Designing a minibinder against a Psychromonas DUF2057 protein

The target is a DUF2057 domain-containing protein from Psychromonas: MKLWNLFTFAIASMISTQALADINLTFPPQLKLQLVNEKISNSENALQLKNGQNQIAFQYKTHYRSDGERLLFTSEMILISFKGHDQNYTITLPELNSEEEFEQFNKKPQIALKDDSGKPVKFEQGKLIKEGFQLNRDLVSEVSAYNRTDKPASLHQPATIIVPANGQTEGDVAGQMLDYWYKKADEKTRAQFKARINQ

The starting binder is: MLPPPDPEEEEFLRLLRRRSERPGFDEFLRAAILQQYGDEEERRYFFADDFDLDSPDLDIDQGIYYLYDAYRGFDKRQRKLLREFLAE

Nothing here is measured at the bench: every structure and every effect on binding is a model's prediction.

1. What happens when binder helix 2 takes two leucines, A31L and Q36L? Predicted binding is far weaker, and the starting design remains the incumbent. In that design, Ala31 rests against target Leu135, while Gln36 lies against target Leu72, hydrogen-bonds to its backbone, and uses its own backbone to bond with target Lys61. Leucine may crowd the first site, and its side chain cannot form hydrogen bonds at the second. The mutant cannot be placed reliably on the target, however, and neither edit can be blamed alone.

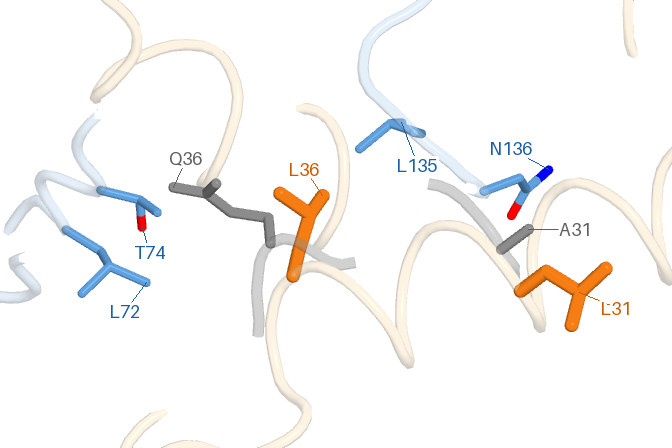
Q36L and A31L are shown near target Leu72, Thr74, Leu135 and Asn136, with old side chains gray, new ones orange and target residues blue. Throughout, dashed lines are the polar contacts of just the one model drawn; some don't hold up in repeat predictions, and the text doesn't count them.

2. How does the binder respond to F46Y in helix 3 together with Q78D in helix 5? The pair is predicted to impair binding severely and is dropped. Phe46 nestles among target His63, Arg70, Leu71 and Leu72, whereas Gln78 only grazes a patch that includes target Glu76. An aspartate could be repelled there, but with no trustworthy model of the bound mutant, that is conjecture.

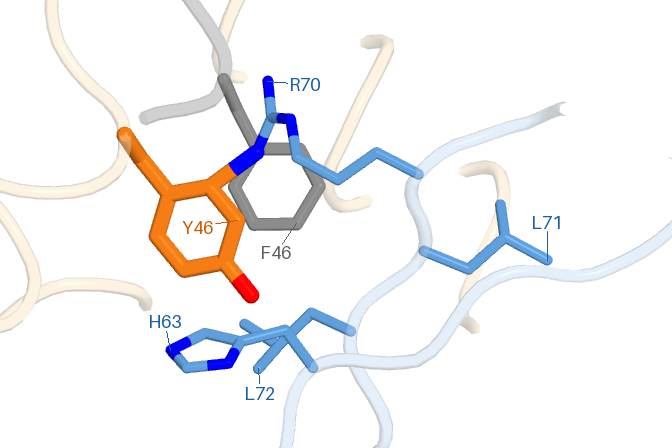
F46Y is shown with target His63, Arg70, Leu71 and Leu72.

3. What does reversing a charge in helix 4, with D69R, do? It is predicted to improve binding, and this mutant becomes the incumbent. The binder's Asp69 sits close to another acid, the target's Glu69. Arginine instead hydrogen-bonds to the backbone of target Arg70 and lies against target Leu71. These changes apparently outweigh both the new positive charge near target Arg70 and the loss of a salt bridge between binder Arg72 and target Glu69.

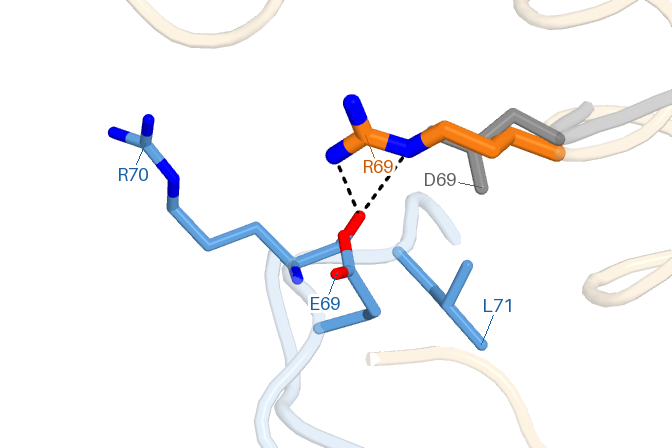
D69R is shown with target Glu69, Arg70 and Leu71.

4. Does shortening a side chain in helix 5, with L81A, make a difference? The edit is predicted to be neutral, so the incumbent stands. Leu81 covers target Glu131, Gly132 and Phe133. Alanine still reaches the latter two, which suggests that leucine's extra length adds little.

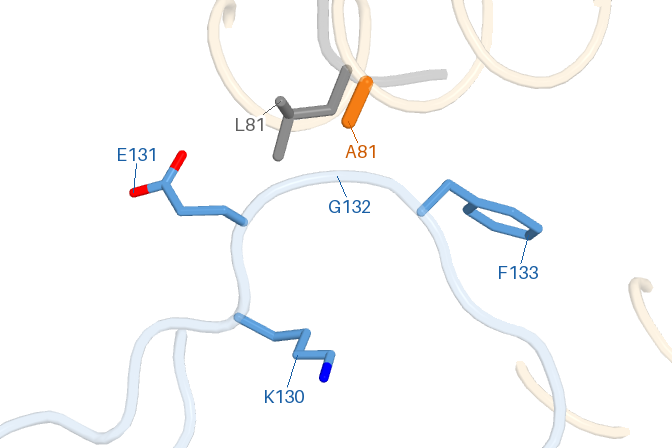
L81A is shown beside target Lys130 through Phe133.

5. What comes of pairing M1R at the binder's N-terminus with F85L in helix 5? Predicted affinity is essentially unchanged, and neither edit is kept. The backbone of Met1 hydrogen-bonds to target Glu69, while Arg1 finds no lasting partner. Leu85 preserves the phenylalanine's contact with target Phe133 and also reaches target Leu135, so an aromatic ring may be unnecessary here.

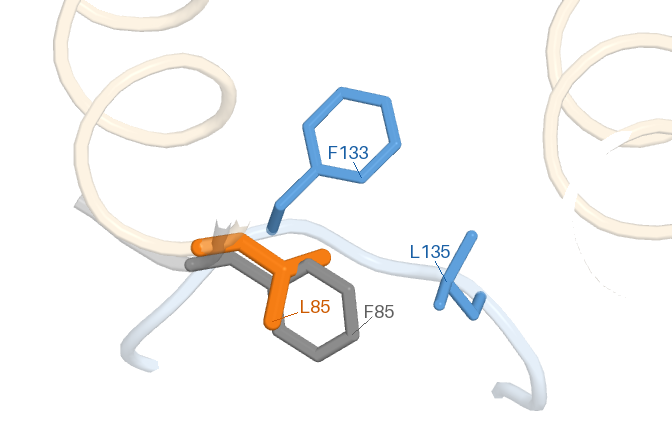
F85L is shown with target Phe133 and Leu135.

6. What if helices 4 and 5 each gain an acid, through R72E and L82E? Predicted binding stays about level, and the incumbent holds. Binder Arg72 leans on target Leu71, whereas its replacement merely brushes target Leu72. Glu82 keeps the leucine's contact with target Phe133 and adds hydrogen bonds to the backbone of target Gln134 and Leu135. The whole binder shifts, though, and its Gln35 lets go of those same two residues, so gains and losses may cancel.

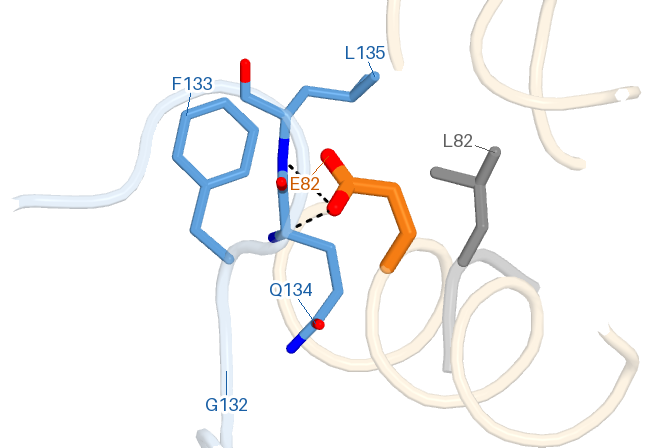
L82E is shown beside target Gly132 through Leu135.

7. How does a more flexible side chain fare, with L81M? This is predicted to be neutral, and leucine stays. Like alanine, methionine touches target Gly132 and Phe133 but gives up Glu131, again suggesting a tolerant position.

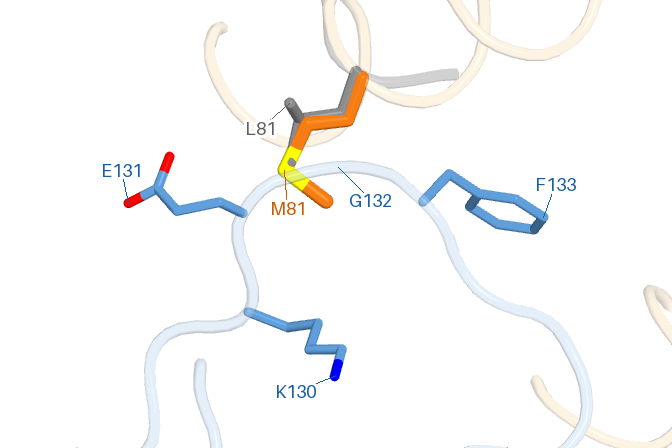
L81M is shown beside target Lys130 through Phe133.

8. What happens when Y45R in helix 3 accompanies L81A? Predicted affinity is lower, and the mutant is set aside. Tyr45 lies against target His63 and Arg70, and its backbone hydrogen-bonds to the latter. Arg45 retains only the His63 contact and brings a like charge close to Arg70, while Ala81 now touches just target Gly132. Since L81A alone is predicted to be neutral in this incumbent, Y45R is the likelier cause.

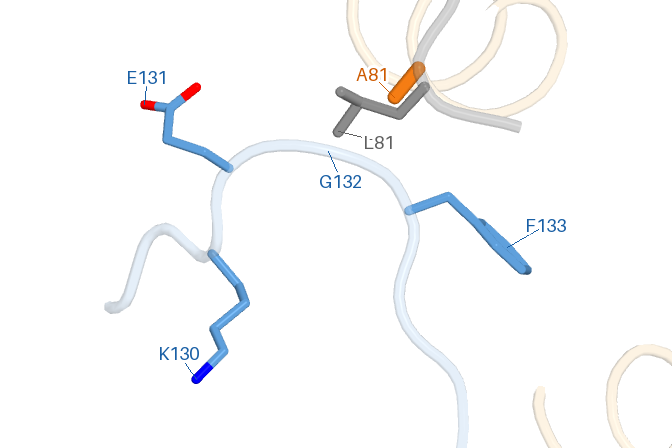
L81A is shown with target Lys130, Glu131, Gly132 and Phe133.

9. What about F74M and D75S, in the loop between helices 4 and 5? Together they are predicted to be beneficial, and both join D69R in the incumbent. Binder Phe74 has no stable contact, and methionine only skims target Thr74. Asp75 hydrogen-bonds to target Asn106 but sits near the negative charge of target Glu76; serine hydrogen-bonds to that glutamate and still touches Asn106. Trading repulsion for a hydrogen bond is a plausible explanation, although neither edit is tested alone.

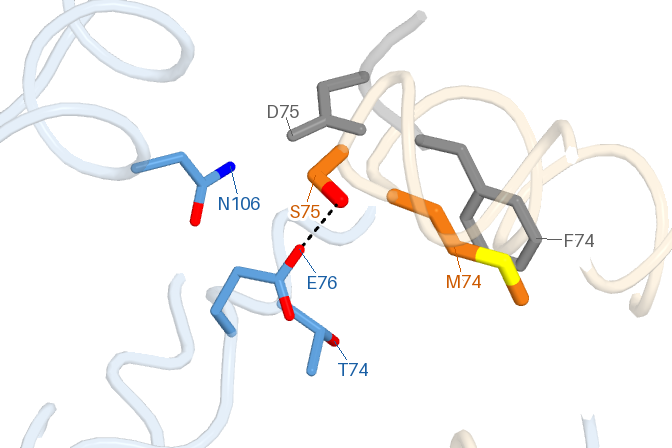
D75S and F74M are shown with target Thr74, Glu76 and Asn106.

10. Does it matter which basic residue helix 5 carries, as in R77K? Predicted binding is much weaker with lysine, so arginine stays. Arg77 forms a salt bridge with target Glu76, rests on target Ile129 and hydrogen-bonds to the backbone of target Lys130. Lysine does none of this and ends up near the like charge of target Lys127. The site seems to need the reach and branched hydrogen-bonding group of arginine as well as its charge.

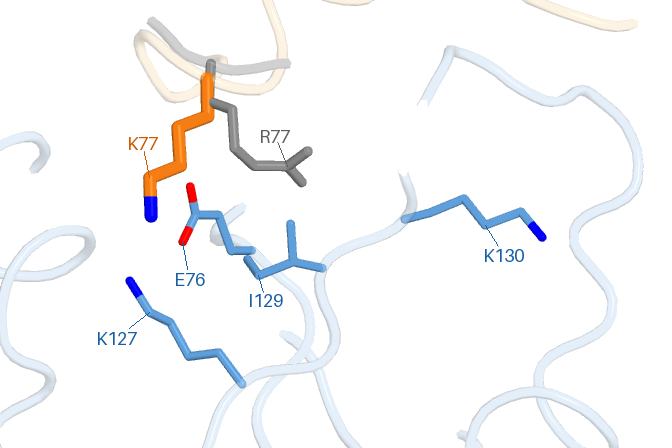
R77K is shown with target Glu76, Lys127, Ile129 and Lys130.

11. How do E42G in helix 3 and S75T in the loop fare together? They are predicted to be strongly deleterious and are discarded. Glu42 makes a salt bridge with target Lys61, while glycine makes no lasting contact and may also loosen the helix. Binder Asp39 switches from target Lys32 to Lys61, evidently without making up the loss. Thr75 packs less against target Glu76 but keeps serine's hydrogen bond to it, so suspicion falls mainly on E42G, without proof.

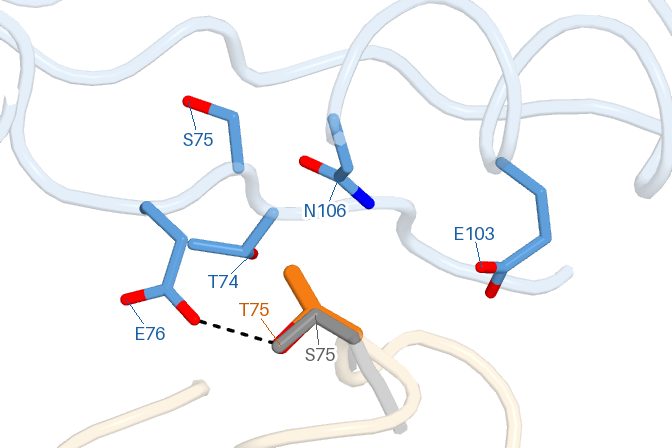
S75T is shown with target Thr74, Ser75, Glu76, Glu103 and Asn106.

12. What follows from putting two uncharged polar residues in helix 5, R77Q and F85S? The combination is predicted to impair binding, and the incumbent is retained. Gln77 scarcely reaches target Glu76 and Ile129, losing arginine's salt bridge and its bond to the target backbone. Ser85 still touches target Phe133, but offers less nonpolar surface than phenylalanine. Either change could contribute.

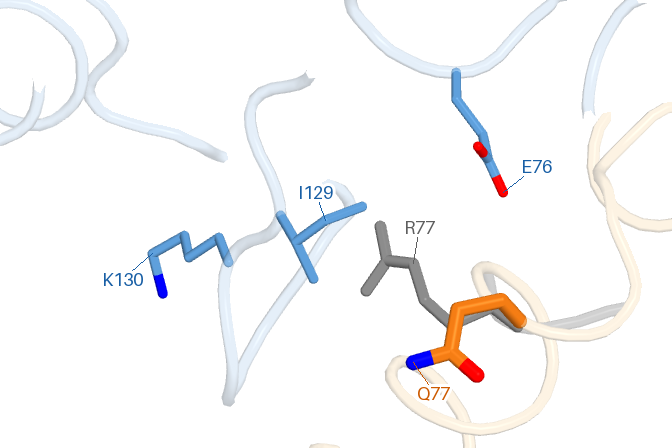
R77Q is shown with target Glu76, Ile129 and Lys130.

13. What does F46Y do by itself? Predicted affinity hardly moves, so phenylalanine stays. Tyrosine keeps the contacts with target His63, Arg70, Leu71 and Leu72, adding hydrogen bonds to His63 and to the backbone of both leucines. Those bonds may only repay the cost of taking a hydroxyl out of water. This points toward Q78D as the trouble in mutant 2, although the incumbent has changed since then.

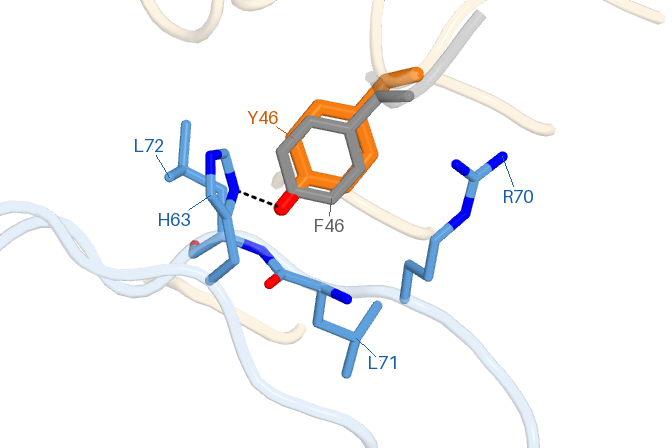
F46Y is shown among target His63, Arg70, Leu71 and Leu72.

14. How does helix 5 take a short, branched side chain, with L81V? The edit is predicted to be neutral and is not adopted. Valine loses leucine's contact with target Glu131 and keeps Gly132 and Phe133, just as alanine and methionine do when tried alone.

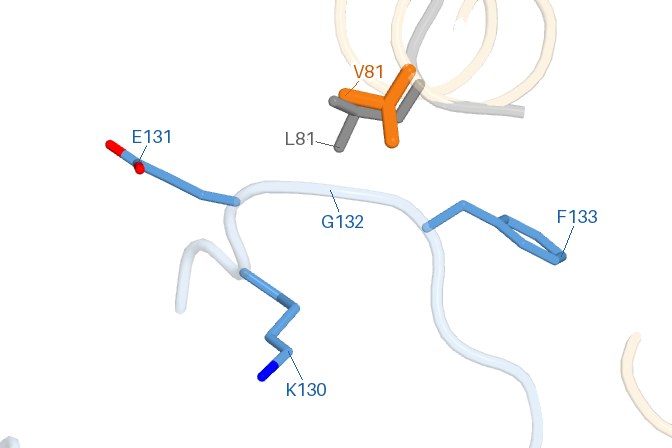
L81V is shown beside target Lys130 through Phe133.

15. What if two lysines arrive at once, F46K and R77K? Predicted affinity is far lower, and both are rejected. No dependable bound structure emerges, so only the old contacts can guide us. The mutant gives up the ring that sits among target His63, Arg70, Leu71 and Leu72, along with the arginine that pairs with target Glu76. Because R77K alone carries a large predicted penalty, the separate cost of F46K is unknown.

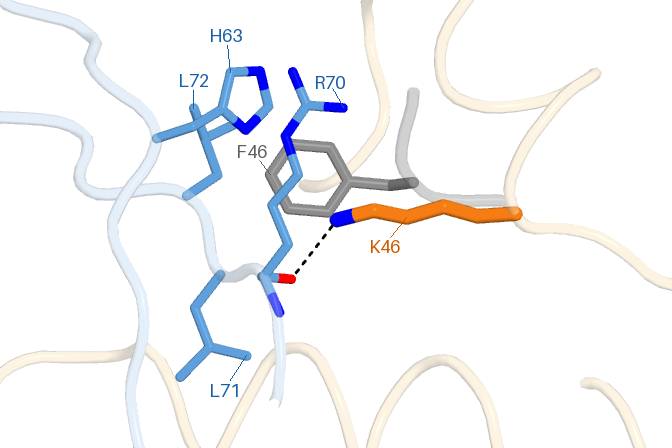
F46K is shown with target His63, Arg70, Leu71 and Leu72.

16. What happens when P3L, in the N-terminal loop, is combined with L81A? Predicted binding is stronger, and this mutant becomes the incumbent. Pro3 touches target Asp67, whereas Leu3 has no persistent partner, and binder Met1 and Leu2 lose contacts too. Ala81 keeps target Gly132 and Phe133 but not Glu131. Meanwhile, binder Ala31 settles against target Leu135, and binder Gln35 regains its hydrogen bond to the backbone of target Gln134. The neutral prediction for L81A in an earlier incumbent hints at a role for P3L, but the contacts do not clearly explain the gain.

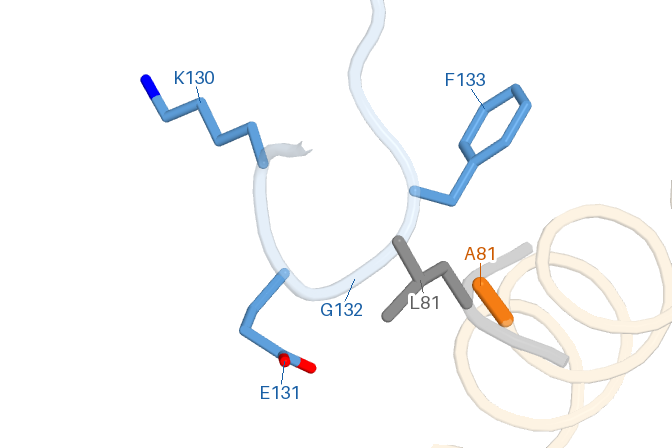
L81A is shown next to target Lys130 through Phe133.

The best design overall carries P3L, D69R, F74M, D75S and L81A, and its predicted binding is far stronger than that of the start: MLLPPDPEEEEFLRLLRRRSERPGFDEFLRAAILQQYGDEEERRYFFADDFDLDSPDLDIDQGIYYLYRAYRGMSKRQRKALREFLAE

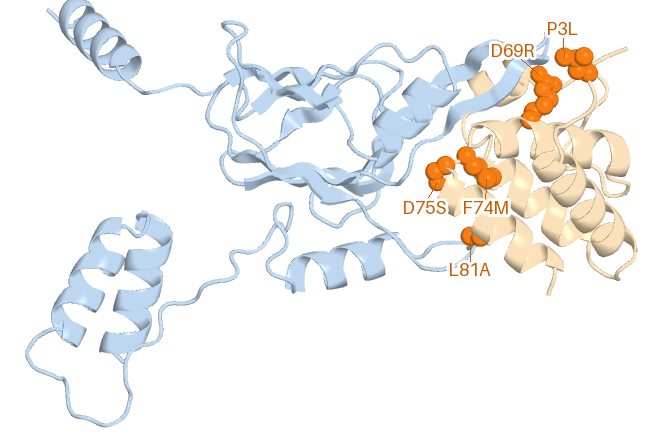
The whole final complex is shown with the target pale blue, the binder pale orange and the side chains that differ from the start as orange spheres.

What, then, does this target want from a binder? The predictions favor aromatic residues at binder positions 45 and 46, against the target strands bearing His63 and Arg70 through Leu72, with either phenylalanine or tyrosine at 46. They favor arginine at 77, reaching target Glu76 and the backbone of Lys130, and probably an acid at 42, facing target Lys61. Near target Glu69 and Glu76 they prefer arginine at binder position 69 and, in company with Met74, serine at 75.

In the modelled complex, binder Phe28, Ala31, Leu82 and Phe85 supply nonpolar surface for target Phe133 and Leu135, while binder Gln35 hydrogen-bonds to that loop's backbone. Binder position 81 accepts nonpolar side chains of several sizes. The predictions argue against placing acids beside the target's acids, against lysine at 77 and against the leucine pair at 31 and 36; more tentatively, they also disfavor arginine at 45, glycine at 42 and glutamine at 77.